Fitting a Minibinder to a Four-Helix Bundle

A helical surface that mixes hydrocarbon side chains with polar and charged ones poses a chemical problem: a binder must cover the oily patches without stranding polar groups away from water. Our target, a four-helix bundle protein from Flavobacteriaceae, presents such a surface. Every structure and outcome here comes from a structural model, so each is a plausible prediction that no experiment has checked.

Target sequence: MKEVKFNFEELHVYQKALDYIDSIYETTNHFPKDERFRLTSQYIRAAISIGLNIAEGVGDTDAQFNRYIQIAQDSIKECVVCSTISRRQNFITTQQDNQA

Starting binder: PEEEYEEMKELLEKVEEKAEELGISNKKARMVLILARNFFKKFEKVFGEGMTEEEAKLFKGLMDFIVSFLLP

Folding the sequences together gives this model.
Amino acid sequence: MKEVKFNFEELHVYQKALDYIDSIYETTNHFPKDERFRLTSQYIRAAISIGLNIAEGVGDTDAQFNRYIQIAQDSIKECVVCSTISRRQNFITTQQDNQA
Amino acid sequence: PEEEYEEMKELLEKVEEKAEELGISNKKARMVLILARNFFKKFEKVFGEGMTEEEAKLFKGLMDFIVSFLLP
Repeated sequence: MKEVKFNFEELHVYQKALDYIDSIYETTNHFPKDERFRLTSQYIRAAISIGLNIAEGVGDTDAQFNRYIQIAQDSIKECVVCSTISRRQNFITTQQDNQA
Repeated sequence: PEEEYEEMKELLEKVEEKAEELGISNKKARMVLILARNFFKKFEKVFGEGMTEEEAKLFKGLMDFIVSFLLP
């Protein structure tokens, strides 16, 4: 059985992530639809991963702390890369040809 | 996007202040500080390459989420 069990702090993390997810959909309302879904899906996954790693990162050992930080940093990196790809393909072709 | 840049810079400064207040023994504060600093560095690099307002809002939203674990 794959059951997800959350303590109080993990539940709080999910609530914050859900609030952020709502704001992502609002912010991306004007994006091209296919890129909107791709980009928001990546940000949603990253937000949940980051939140869980922050919650877990108050663990007992420095090794566990460092591991959770690295996982969260990787999730941040993925968001940055995904956003850069979306910008180059879709968001900057009409407004940013001049390479500011 | 300049507005979002300044707002993210202010958020990082607030996180730095709060982490200093709580001390290095507070693992949650250290984690939030490390993640916020790392994210801001990556954001700065992308900002320098050119950024749409919507992209800046997405990055600002992620920073807001990260710092919310330490700031009100």

The 72-residue binder meets the target mainly through its second and third helices. Mutations always refer to the binder, and each variant is compared with the parent, the best design so far.

Problem: What happens with K42E+L58T, in helices 2 and 3?

Solution: Predicted binding is essentially unchanged, and the parent stays. Binder K42 lies against target K77 and V80, while binder L58 nestles among target I24, T27, T28, L39 and Y43. Both replacements only graze the target, and the contacts do not explain why this costs so little.

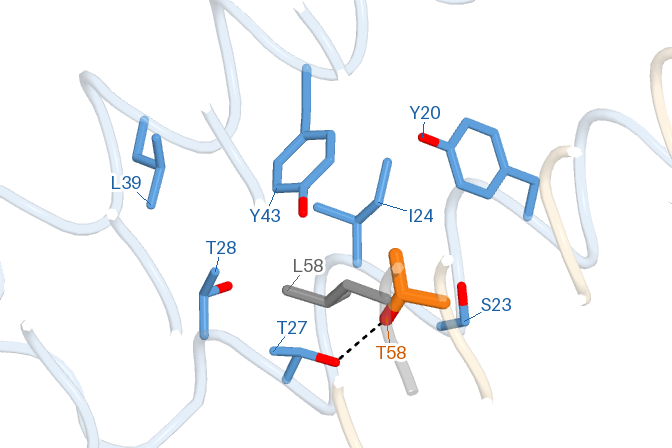
L58T near target Y20, I24, T27 and Y43, with the old side chain gray, the new one orange and target residues blue. In every panel, a dashed line is a polar contact in that particular model; some don't hold up in repeat predictions, and the text doesn't count them.

Problem: How does F65K, in helix 3, fare?

Solution: Predicted binding is greatly reduced. The binder's phenylalanine covers target K16, A17, A47, I50 and G51, whereas the lysine variant cannot be placed reliably. This largely nonpolar patch probably suits a flat ring much better than a charge that needs water.

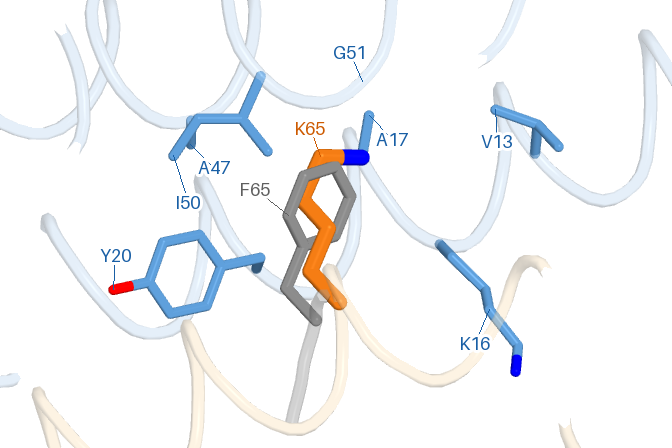
F65K with target K16, A17, A47, I50 and G51.

Problem: Does G50A, in the loop between helices 2 and 3, matter?

Solution: It leaves predicted binding about the same and is not kept. Glycine and alanine both just brush target R87, so the extra methyl group seems to find little to cover.

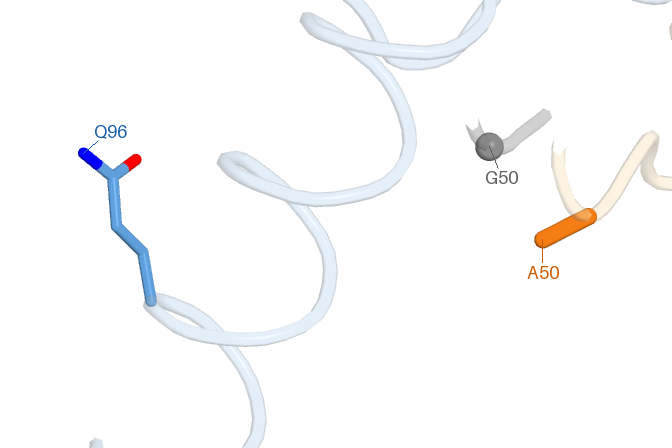
G50A with target Q96.

Problem: What does L58Q do in helix 3?

Solution: It sharply reduces predicted binding. Leucine's fit against target I24, T27 and Y43 gives way to an uncertain complex. Since threonine is tolerated alongside K42E, the likely difficulty is burying a longer polar side chain, more than losing leucine itself.

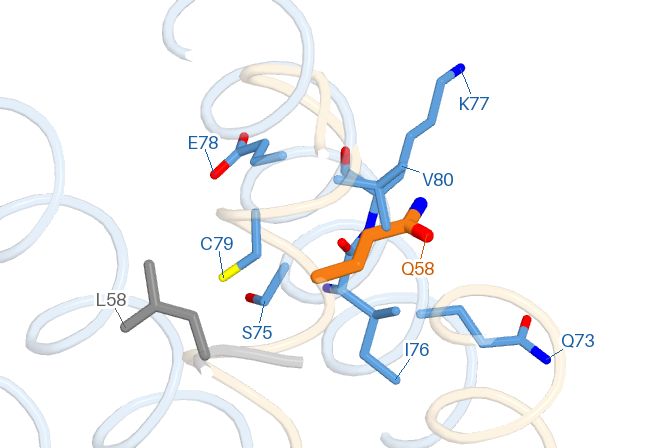
L58Q with target Q73, I76, K77 and V80.

Problem: What follows from P1S+N38Q, at the binder's first residue and in helix 2?

Solution: Predicted binding is reduced. Binder P1 has no lasting contact, binder N38 rests on target Q73, and the variant has no dependable placement. A longer amide may fit poorly, but the two mutations cannot be separated.

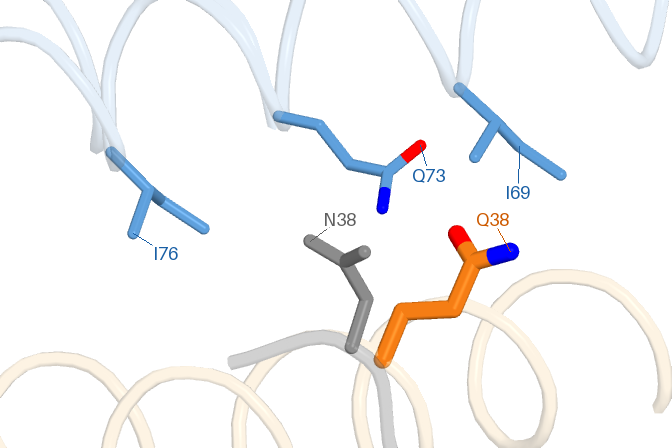
N38Q with target I69, Q73 and I76.

Problem: F39Q exchanges a ring for an amide in helix 2. With what result?

Solution: Predicted binding is about unchanged, so the parent remains. Phenylalanine covers target I76 and V80, while glutamine only skims I76. Binder K42 now reaches target I76, which may compensate.

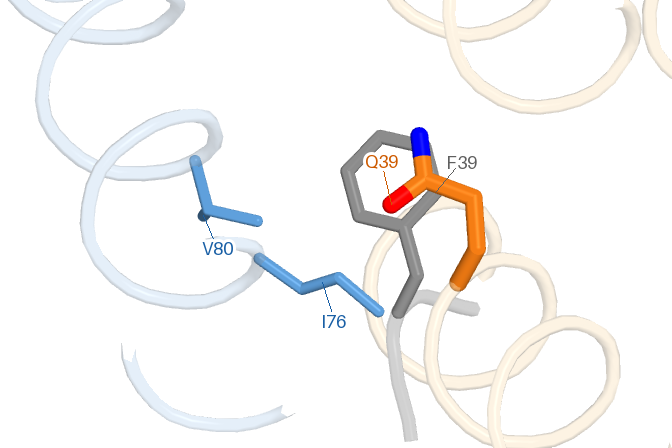
F39Q beside target I76 and V80.

Problem: And L35N, also in helix 2?

Solution: Predicted binding holds roughly steady, and leucine stays. It touches target I54, A72, Q73 and I76; asparagine keeps only Q73, but hydrogen-bonds to it. The binder also shifts, bringing its K28 and V32 onto target F65 in place of its K27 and R30. These new contacts may offset the lost ones.

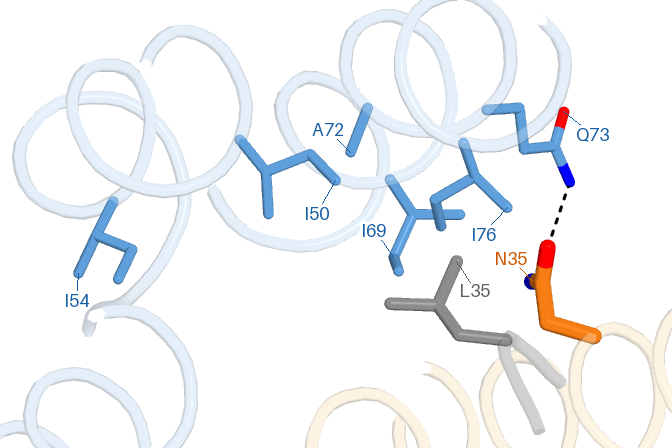
L35N among target I54, A72, Q73 and I76.

Problem: What if L62G removes a side chain from helix 3?

Solution: There is little change in predicted binding, and the parent stands. Leucine meets target Y20 and C79, whereas glycine scarcely reaches Y20. New contacts may make up the difference: binder V46 and E55 meet target T84, and binder L58 meets target S83.

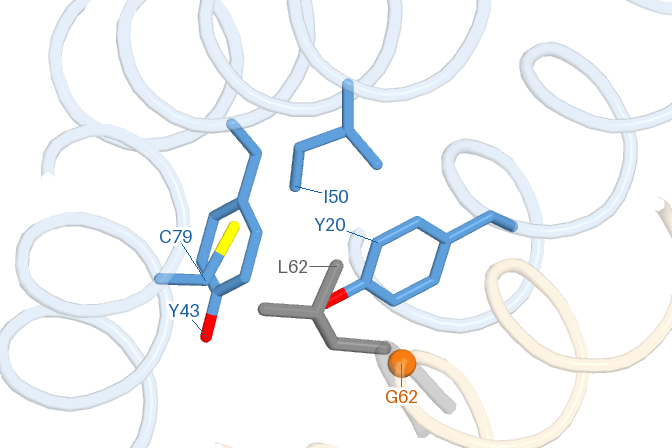
L62G with target Y20, Y43, I50 and C79.

Problem: How do two loop mutations, T52V+L71D, fare together?

Solution: Predicted binding is improved, and this variant becomes the parent. Binder T52 rests against target R87 and F91, yet valine makes no persistent contact here, nor does either residue at binder position 71. The contacts leave the gain unexplained.

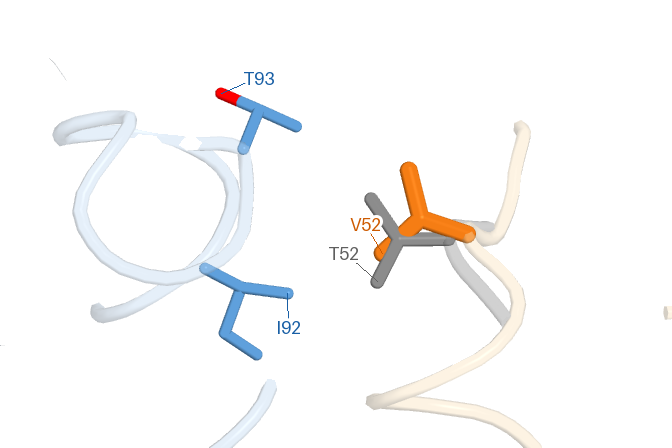
T52V near target I92 and T93.

Problem: What does F59H do in helix 3?

Solution: It improves predicted binding and is carried forward. Phenylalanine lies against target V80 and S83. Histidine keeps the V80 contact and hydrogen-bonds to S83, so a ring bearing nitrogen plausibly suits this boundary between hydrocarbon and hydroxyl. A backbone hydrogen bond also appears between binder D71 and target H12.

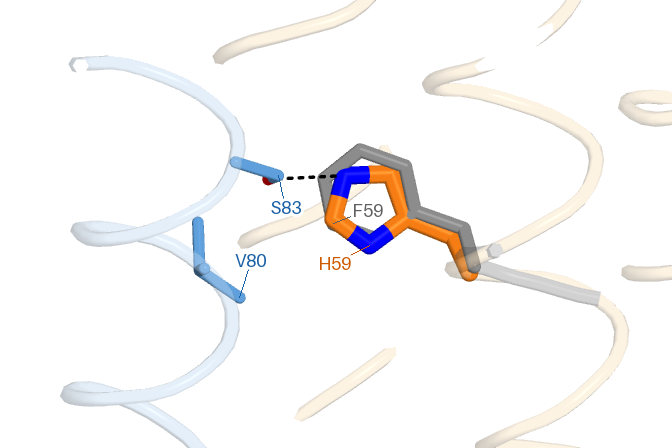
F59H beside target V80 and S83.

Problem: What if V52T restores the loop's threonine?

Solution: Predicted binding is essentially unchanged, and valine stays. In the current parent it reaches target R87 and I92. Threonine keeps only R87, and binder G50 loses its backbone hydrogen bond to that arginine. This tolerance hints that L71D matters more in the earlier pair, although F59H has since altered the background.

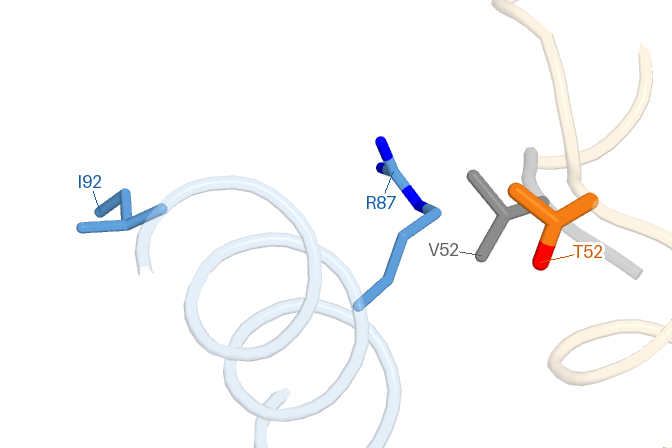
V52T with target R87 and I92.

Problem: What comes of R30L+E54N, in helices 2 and 3?

Solution: Predicted binding is much reduced. Binder R30 leans on target F65, and binder E54 lightly touches target T27, H30 and I92. The variant has no trustworthy arrangement on the target. Either lost charge could matter, but these modest contacts do not reveal the cause.

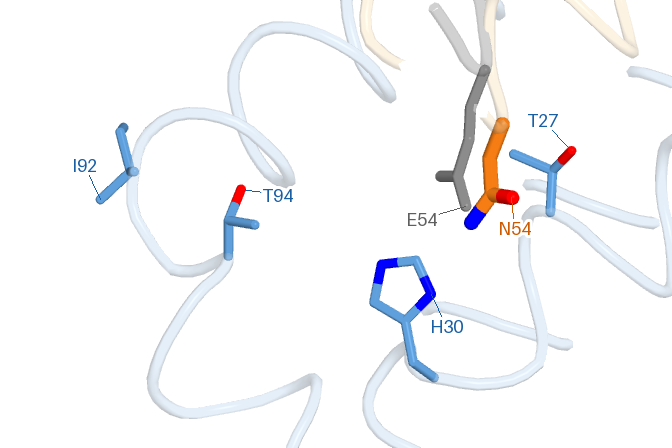
E54N near target T27, H30 and I92.

Problem: How about M51D+F69V, in the connecting loop and helix 3?

Solution: The pair greatly reduces predicted binding and leaves the complex uncertain. Binder M51 only grazes target R87, while binder F69 spans target V13, G51 and I54. Valine is probably too short to fill the space over the target's glycine, though the new aspartate may share the blame.

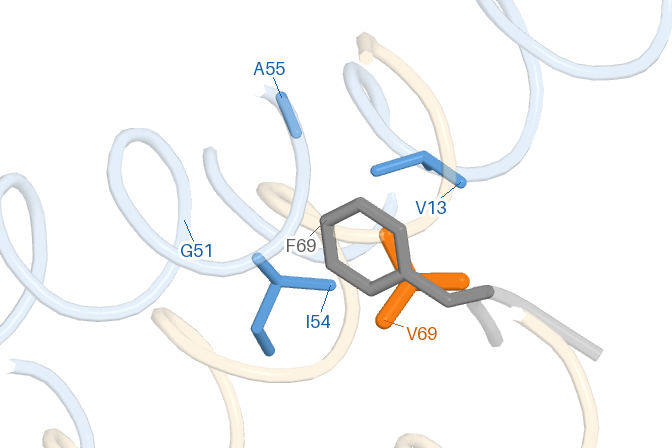
F69V with target V13, G51, I54 and A55.

Problem: What is the effect of L58K+P72Q, in helix 3 and at the binder's tail?

Solution: Predicted binding is strongly reduced, with no reliable placement. In the parent, binder L58 contacts target S23, I24, T27 and Y43, and binder P72 contacts target E9. As with L58Q, a long polar side chain may be unwelcome here, although P72Q could contribute.

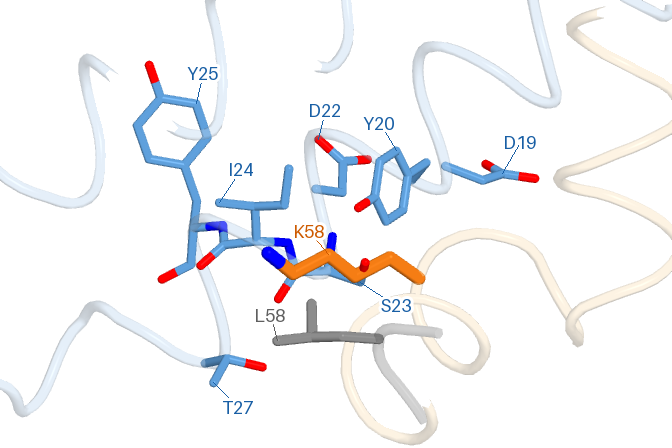
L58K with target Y20, S23, I24 and T27.

Problem: What happens when G61K adds a side chain to helix 3?

Solution: Predicted binding is improved, and the mutation joins the parent. Glycine hardly reaches target Y20, whereas lysine lies along target Y20 and S23. Its hydrocarbon stem can plausibly cover the ring while its charge stays in water, and replacing glycine may also steady the helix. Binder M31 regains contact with target Y68.

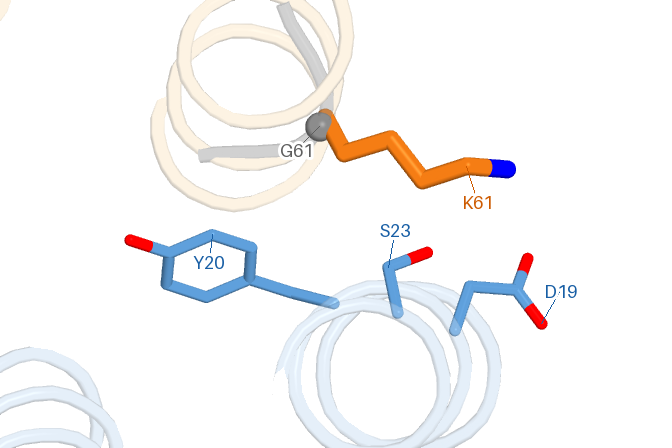
G61K near target D19, Y20 and S23.

Problem: Where does K28D+D71T, in helix 2 and the tail, lead?

Solution: Predicted binding is greatly reduced. Binder K28 rests on target V58 and binder D71 just brushes target H12, while the variant cannot be positioned with confidence. An aspartate at binder position 28 might be repelled by target D60, or losing the tail's charge might matter; neither is tested alone.

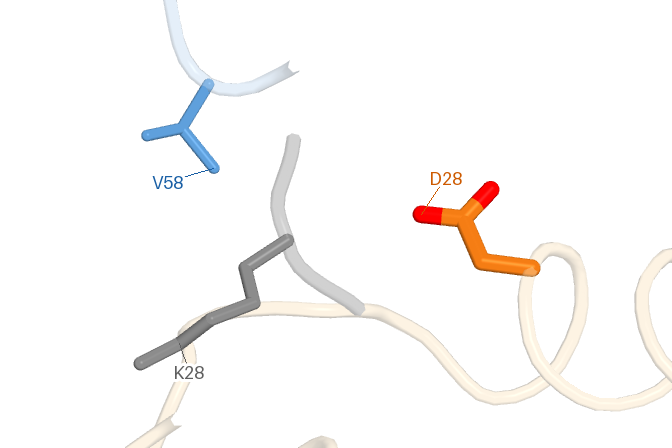
K28D beside target V58.

The best design overall is T52V+F59H+G61K+L71D, with a confidently modelled interface and predicted binding greatly improved over the start.

Its sequence: PEEEYEEMKELLEKVEEKAEELGISNKKARMVLILARNFFKKFEKVFGEGMVEEEAKLHKKLMDFIVSFLDP

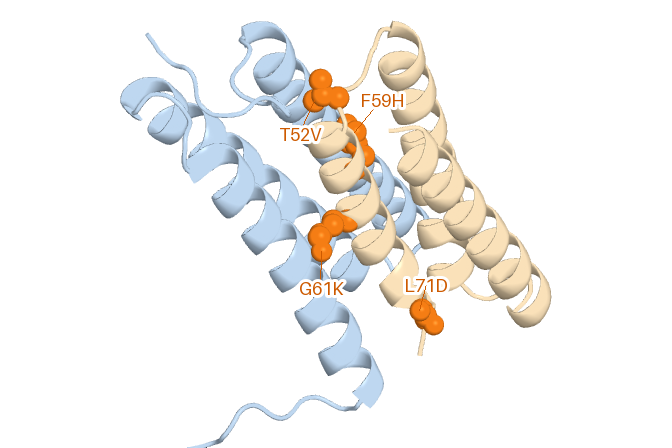
The final complex, with the target pale blue, the binder pale orange and side chains that differ from the start as orange spheres.

What, then, does this target want? The predictions favor a nonpolar core on binder helix 3: an aromatic ring at 65, probably another at 69, and leucine at 58, where compact threonine also appears tolerable. Beside that core they favor histidine at 59 to hydrogen-bond with target S83, and lysine at 61 to lie along target Y20. Valine at 52 and aspartate at 71 are favored as a pair, though threonine serves about as well at 52.

On binder helix 2, M31 makes broad nonpolar contact but is never varied. Binder positions 35, 39 and 42 tolerate the substitutions tried, as do 50 and 62 further along. The predictions argue most clearly against lysine at 65 and long polar side chains at 58. On the less certain evidence of paired mutations, they also discourage shrinking binder F69, lengthening N38, or giving up the charges of K28, R30, E54 and D71.